Scientist: The target is the Hpt domain-containing protein from Achromobacter marplatensis: MPHDPKVPQRGGEASRRADPGPAVPASLRRLFLDTMSSDVATLEQSLAQRDGQAAQLMLHRIRGALAMVKLTEILTRVDAFDTQVRRDGWNEHAFRMASRLMLELRAFLVQV

The starting nanobody is: EVQLVESGGGLVQAGGSLRLSCVASGITIGDSLLAWYRQPPGNERDWVATIGLFSINYADSVKGRFTVSRDNAKNTLYLQMNSLEPEDTATYYCWDVESNIWGQGTLVTVSS

Structure prediction before any mutation:
Amino acid sequence: MPHDPKVPQRGGEASRRADPGPAVPASLRRLFLDTMSSDVATLEQSLAQRDGQAAQLMLHRIRGALAMVKLTEILTRVDAFDTQVRRDGWNEHAFRMASRLMLELRAFLVQV
Amino acid sequence: EVQLVESGGGLVQAGGSLRLSCVASGITIGDSLLAWYRQPPGNERDWVATIGLFSINYADSVKGRFTVSRDNAKNTLYLQMNSLEPEDTATYYCWDVESNIWGQGTLVTVSS
């Protein structure tokens, strides 16, 4: 049975079409950007060295940072990739997909 | 089709400088995770430097002497090598992480 939540429902959803990117709460913005900058840089180096173990660690850290701010769209993409790599391992396809994920992360972080 | 073509190698005295170039086609340098590797005579390829979307990283043996950069207008990756030592003698390769394509290499010989 749904309770009577006081959460206001924003009708029309016009803000979604007008907003250029994800909404990171202002109180978390600095921590999130500092953490992400460090972790995505380390992920890059891991990919350049074909170090799947180090890359896997950074994926988990990046996933955690995204979950902290509850950014569903980019988190869903990172989560799907993490799941695939955990299932199939760090083969050549995984490194190619990780390189493409780095582009998505850049596009996302520019908008934060 | 991704192609990488290195140039700028040659014979140089210890203490000297060289700039290597890697001209790319089939990828956009500014959107790519790229690395320099080198293969000393009779040895395995060793990582030298990485330039990506978020970071630039160097092997400890070259920090402070080598600088990686790129010119997006020329779609060219550079490796500036200063204070060269005989142990820097190697064939230098550029490498695109996503495509796993290597250039043909350019030979650098540092004489004492």
């Amino acid at each position: 049975m749904p309770h009577d939540p006081k959460v206001p429902q924003r009708g029309g959803e016009a803000s979604r079409r007008a907003d250029p990117g994800p909404a990171v709460p202002a109180s978390l913005r600095r921590l999130f950007l500092d953490t992400m900058s460090s972790d995505v840089a380390t992920l890059e180096q891991s990919l350049a060295q074909r170090d799947g173990q180090a890359a896997q660690l950074m994926l988990h850290r990046i996933r955690g940072a995204l979950a902290m701010v509850k950014l569903t769209e980019i988190l869903t993409r990172v989560d799907a990739f993490d799941t695939q790599v955990r299932r199939d391992g760090w083969n050549e396809h995984a490194f190619r997909m990780a390189s493409r994920l780095m582009l998505e992360l850049r596009a996302f972080l520019v908008q934060v | 089709e991704v192609q990488l073509v290195e140039s700028g190698g040659g014979l140089v005295q210890a203490g000297g400088s060289l700039r290597l170039s890697c001209v790319a086609s089939g990828i956009t340098i500014g959107d790519s995770l790229l690395a320099w590797y080198r293969q000393p005579p009779g040895n395995e390829r060793d990582w030298v430097a990485t330039i990506g979307l978020f970071s630039i990283n160097y092997a400890d043996s070259v920090k402070g002497r080598f600088t990686v950069s790129r010119d997006n207008a020329k779609n060219t990756l550079y490796l500036q090598m200063n204070s060269l030592e005989p142990e820097d003698t190697a064939t230098y390769y550029c490498w695109d992480v996503e495509s796993n394509i290597w250039g043909q290499g350019t030979l650098v010989t540092v004489s004492s």

Colleague: Every structure and binding outcome here comes from a model, not a measurement.

Scientist: Numbering sequentially along each chain, what do G52M, F54L and N57Y do in the binder's CDR2?

Colleague: The predicted effect is strongly negative, with no reliable pose. Originally, binder Phe54 nestles among target Val40, Glu44, Met102, Leu105, Arg106 and Leu109, while Gly52 grazes target Glu44 and Asn57 meets target Gln45. Leucine may underfill that largely hydrophobic pocket, or the bulkier replacements may crowd the loop. This round cannot separate them.

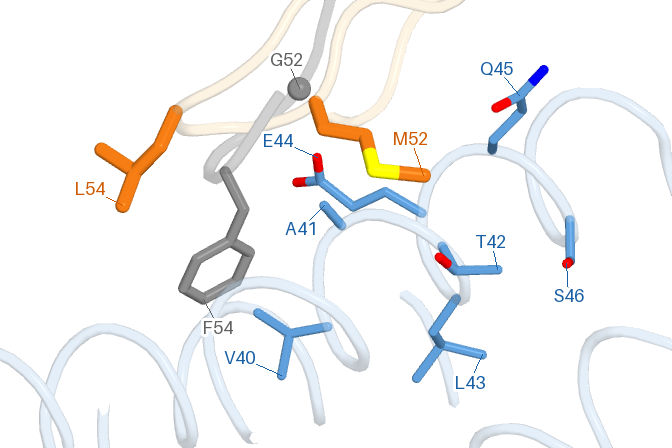
F54L and G52M near target Val40, Glu44 and Gln45, with old side chains gray, new ones orange and target residues blue. These views use one predicted model apiece and draw its polar contacts as dashes; a bond that most other predictions lack is treated as absent in the text.

Scientist: And F54H alone?

Colleague: It is predicted to destabilize the complex severely, leaving no dependable pose. Histidine keeps a ring, but a smaller, more polar one, probably a poor match for the target's valine, methionine and leucines.

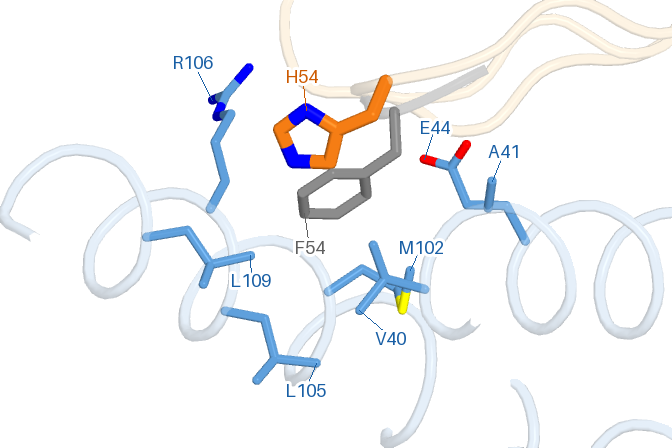
F54H among target Val40, Met102, Leu105 and Leu109.

Scientist: What about N57E by itself?

Colleague: It is far inferior by the score, and the binder's placement becomes uncertain. Glutamate replaces the small, neutral amide resting on target Gln45. Its extra length or charge may be hard to accommodate.

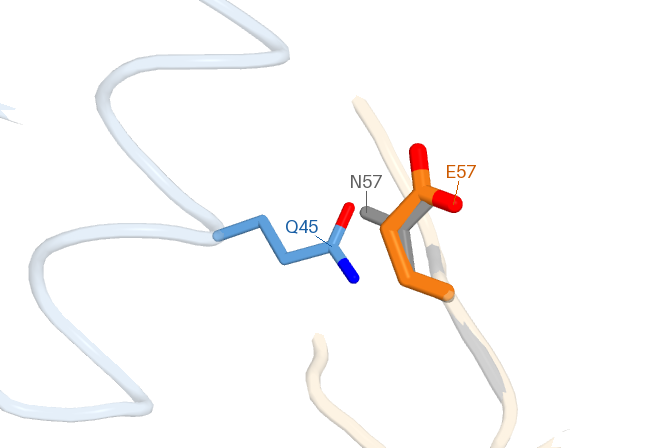
N57E beside target Gln45.

Scientist: How about G30S in CDR1, with I56R and N57S in CDR2?

Colleague: Together they are predicted to be highly deleterious, and no convincing pose emerges. Before the swaps, Gly30's backbone hydrogen-bonds to target Arg106, and Ile56 has no stable partner on the target. Shortening Asn57 could sacrifice the contact with target Gln45, but no single swap can be blamed.

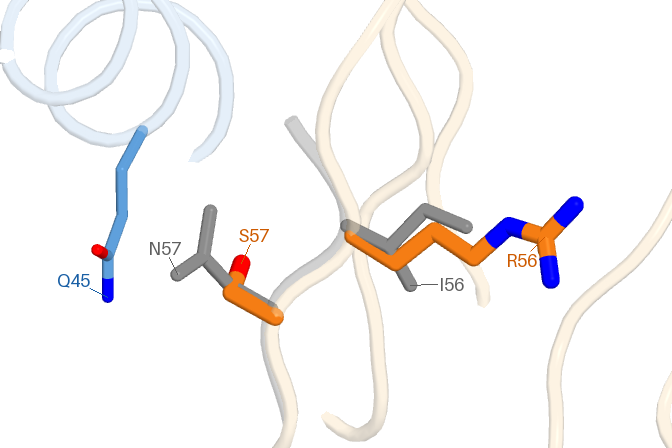
N57S and I56R, shown with target Gln45.

Scientist: What happens with L33N, F54L and W95F, one in each CDR?

Colleague: The predicted effect is sharply negative, again without a trustworthy pose. Binder Leu33 normally lies against target Glu44 and Leu47, and binder Trp95 against target Ala48 and Arg50. All three swaps, including the one at Phe54, reduce hydrophobic bulk, which plausibly loosens the fit.

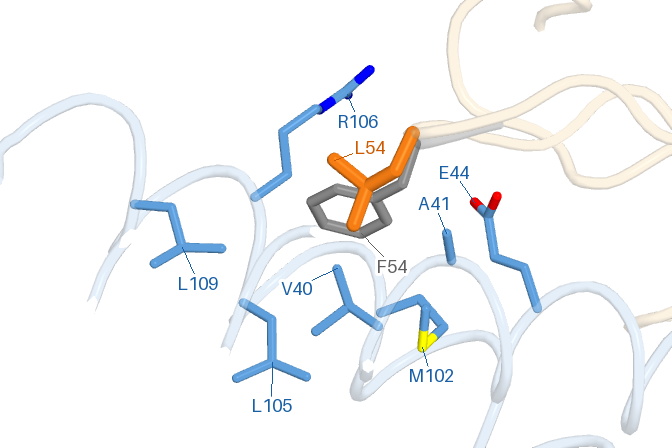
F54L among target Val40, Met102, Leu105 and Leu109.

Scientist: How does E98D fare in CDR3?

Colleague: Far below the working design by the score. Glu98 contacts target Arg96 and Ser99 and forms a salt bridge with target Arg100. Aspartate keeps both arginine contacts but loses Ser99, and the binder adopts a different pose. Perhaps the shorter side chain cannot hold the bridge from the original position.

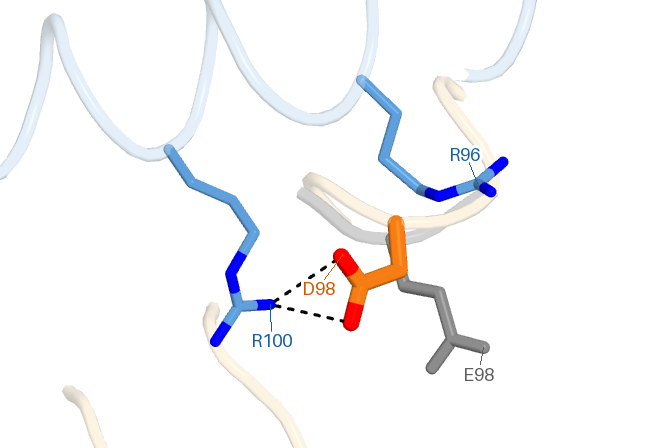
E98D with target Arg96 and Arg100, the old binder overlaid on the new pose.

Scientist: And D31G in CDR1?

Colleague: It is predicted to destabilize the complex greatly. Asp31 rests on target Leu103 and forms a salt bridge with target Arg106. Glycine offers only a backbone hydrogen bond to that arginine, while binder Gly30 loses its own. New contacts elsewhere, such as binder Leu33 with target Met102, apparently cannot replace the charge pair.

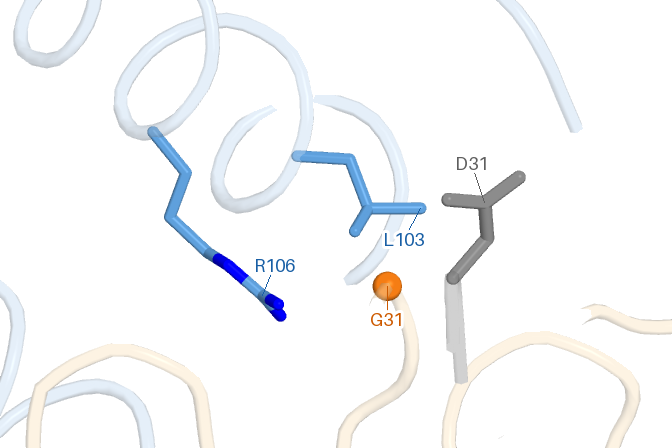
D31G near target Leu103 and Arg106.

Scientist: What does S55R do in CDR2?

Colleague: It is predicted to be very deleterious, with no credible pose. Ser55 sits against target Ala41 and hydrogen-bonds to target Glu44 through both backbone and side chain. Arginine could pair with glutamate in principle, but is probably too long to reproduce that close arrangement.

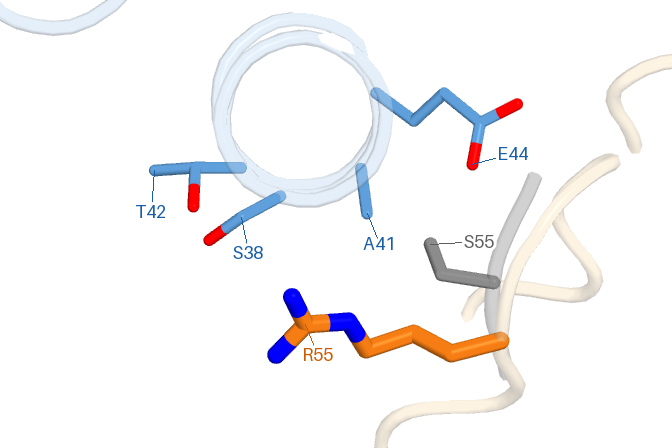
S55R near target Ala41 and Glu44.

Scientist: What about V97Y in CDR3?

Colleague: It is predicted to stabilize the complex, and becomes the working design. Valine touches target Leu47 and Ala48, and its backbone hydrogen-bonds to target Arg50. Tyrosine loses that bond but extends the packing to target Arg50, Phe95 and Ser99, and hydrogen-bonds to the Phe95 backbone. The ring seems to fill space valine leaves open, outweighing losses such as the contacts of binder Tyr37 and Thr50 with target Ala48.

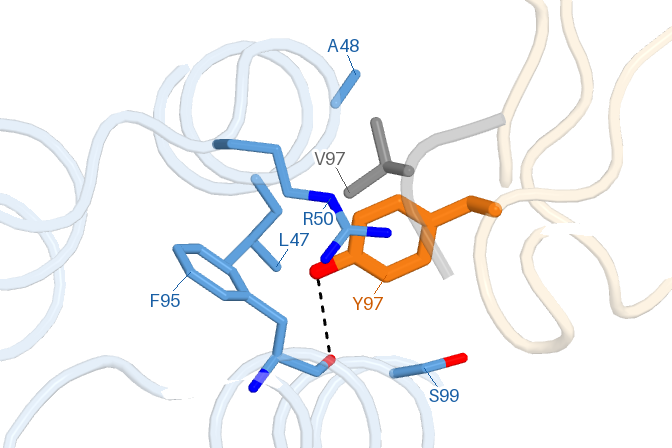
V97Y among target Leu47, Ala48, Arg50, Phe95 and Ser99.

Scientist: From there, what do G30S, L33I and Y97F do?

Colleague: The predicted effect is positive, and all three carry forward. Ser30 keeps the backbone bond to target Arg106. Ile33 stays on target Glu44 but gives up leucine's contact with target Ala48. Phe97 keeps tyrosine's packing partners, trading the hydrogen bond to target Phe95 for the earlier backbone bond to target Arg50. The hydroxyl therefore looks dispensable, though no swap can take the credit alone.

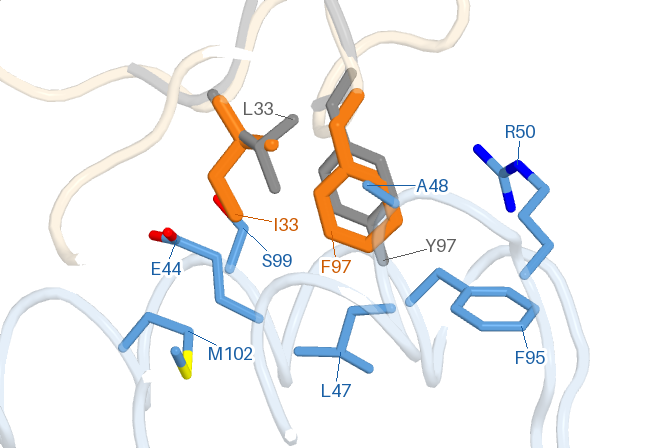
Y97F and L33I with target Glu44, Leu47, Arg50 and Phe95.

Scientist: Back in CDR2, what about S55G?

Colleague: It is far inferior to the working design by the score, and its pose is unresolved. Glycine removes the hydroxyl that bonds to target Glu44 and may loosen the loop. Taken with S55R, this suggests the position needs a small hydrogen-bonding side chain.

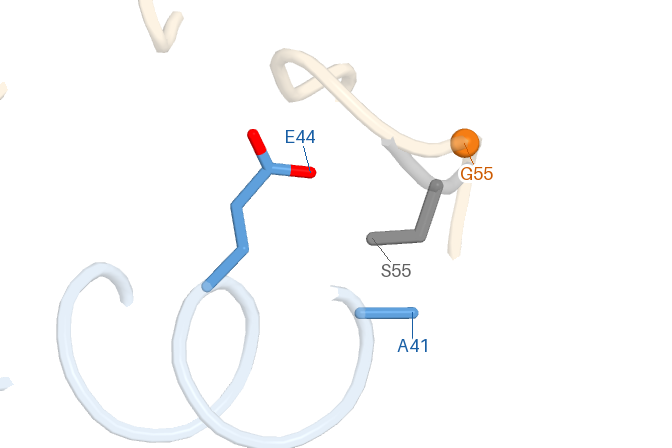
S55G near target Ala41 and Glu44.

Scientist: And D31N, L53G and F54L together?

Colleague: They are predicted to destabilize the complex heavily, leaving no reliable pose. Asparagine lacks the charge that pairs with target Arg106. Glycine removes the side chain with which Leu53 covers target Met102, Leu103 and Arg106, and position 54 loses its ring. Any of these could contribute.

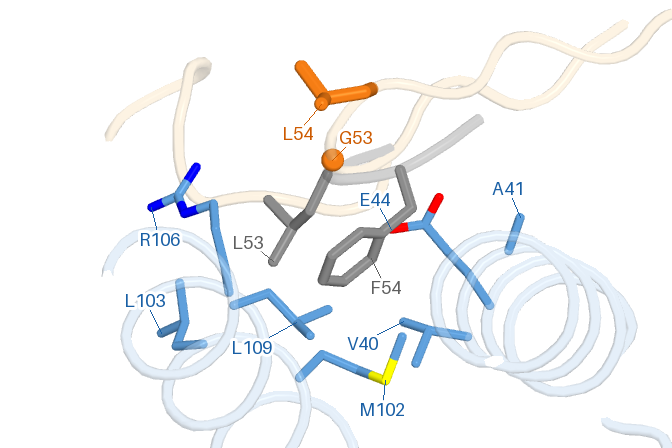
F54L and L53G near target Val40, Met102, Leu103 and Arg106.

Scientist: How do T50N, G52S and N57H fare in CDR2?

Colleague: Their predicted effect is strongly negative, and the binder has no clear placement. In the working design, Thr50 and Gly52 only brush target Ala48 and Glu44, respectively, while Asn57 lies on target Gln45. Those light contacts explain little, though altered loop shape or crowding is possible.

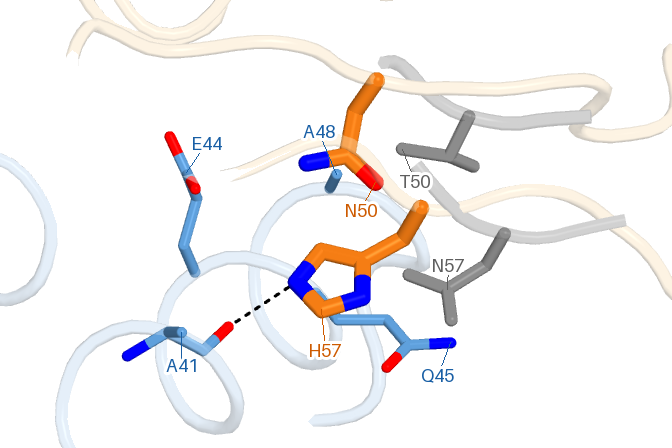
N57H and T50N near target Glu44, Gln45 and Ala48.

Scientist: What does E98R do in CDR3?

Colleague: It is predicted to be severely deleterious, with no dependable pose. It puts a positive charge where glutamate meets target Arg96 and Arg100, so repulsion probably replaces the salt bridge. Together with E98D, this suggests both charge and reach matter.

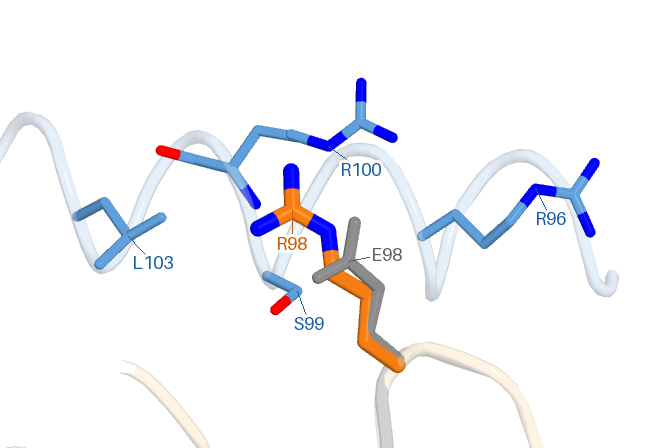
E98R near target Arg96, Ser99 and Arg100.

Scientist: And L53F in CDR2?

Colleague: It is inferior by the score, so leucine stays. Phenylalanine keeps the backbone bond to target Glu44 and the packing against target Met102, Leu103 and Arg106, while binder Phe54 even gains target Leu109. The contacts do not explain the decline.

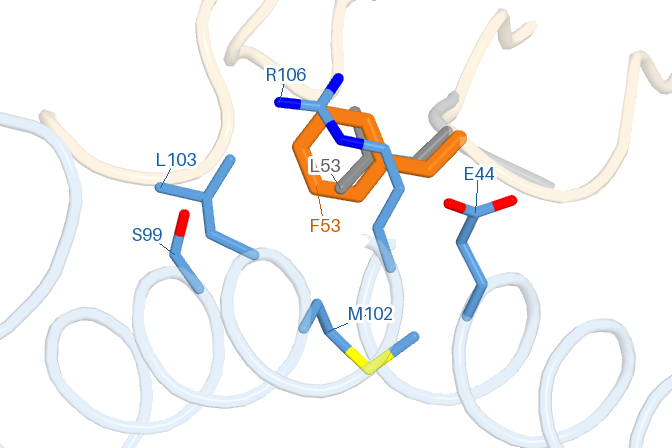
L53F with target Glu44, Met102, Leu103 and Arg106.

Scientist: What about S30E in CDR1?

Colleague: It is predicted to be neutral, and the working design keeps serine. Both residues hydrogen-bond to target Arg106 through the backbone, and glutamate adds no salt bridge, which may be why the side chain matters little.

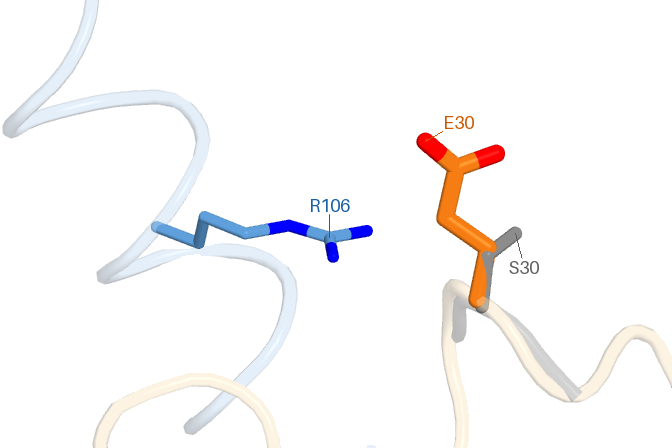
S30E beside target Arg106.

Scientist: Which design is best overall?

Colleague: The one carrying G30S, L33I and V97F. It is far superior to the start by the score, and its interface is modelled with confidence: EVQLVESGGGLVQAGGSLRLSCVASGITISDSILAWYRQPPGNERDWVATIGLFSINYADSVKGRFTVSRDNAKNTLYLQMNSLEPEDTATYYCWDFESNIWGQGTLVTVSS

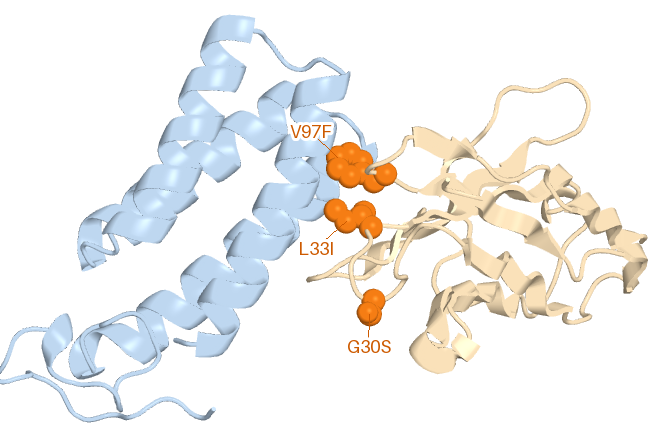
The final complex, with the target pale blue, the binder pale orange and side chains that differ from the start as orange spheres.

Scientist: So what does this target want from a binder?

Colleague: The predictions favor hydrophobic packing on its helices, flanked by acidic residues facing its arginines. At binder position 54 they favor phenylalanine, against target Val40, Met102 and Leu105, with leucine beside it at 53. At 97 they favor an aromatic ring reaching target Leu47, Arg50 and Phe95. Binder Asp31 pairs with target Arg106, and binder Glu98 with target Arg100. Binder Ser55 hydrogen-bonds to target Glu44, and binder Asn57 rests on target Gln45. Binder Ile33 and Trp95 add packing, though neither is changed in isolation, and position 30 tolerates serine or glutamate.

The predictions argue against removing Asp31's side chain, shortening Glu98 or reversing its charge, and putting a polar ring at 54, phenylalanine at 53, arginine or glycine at 55, or glutamate at 57. CDR2 appears especially sensitive, since every variant that alters it is predicted to bind less well.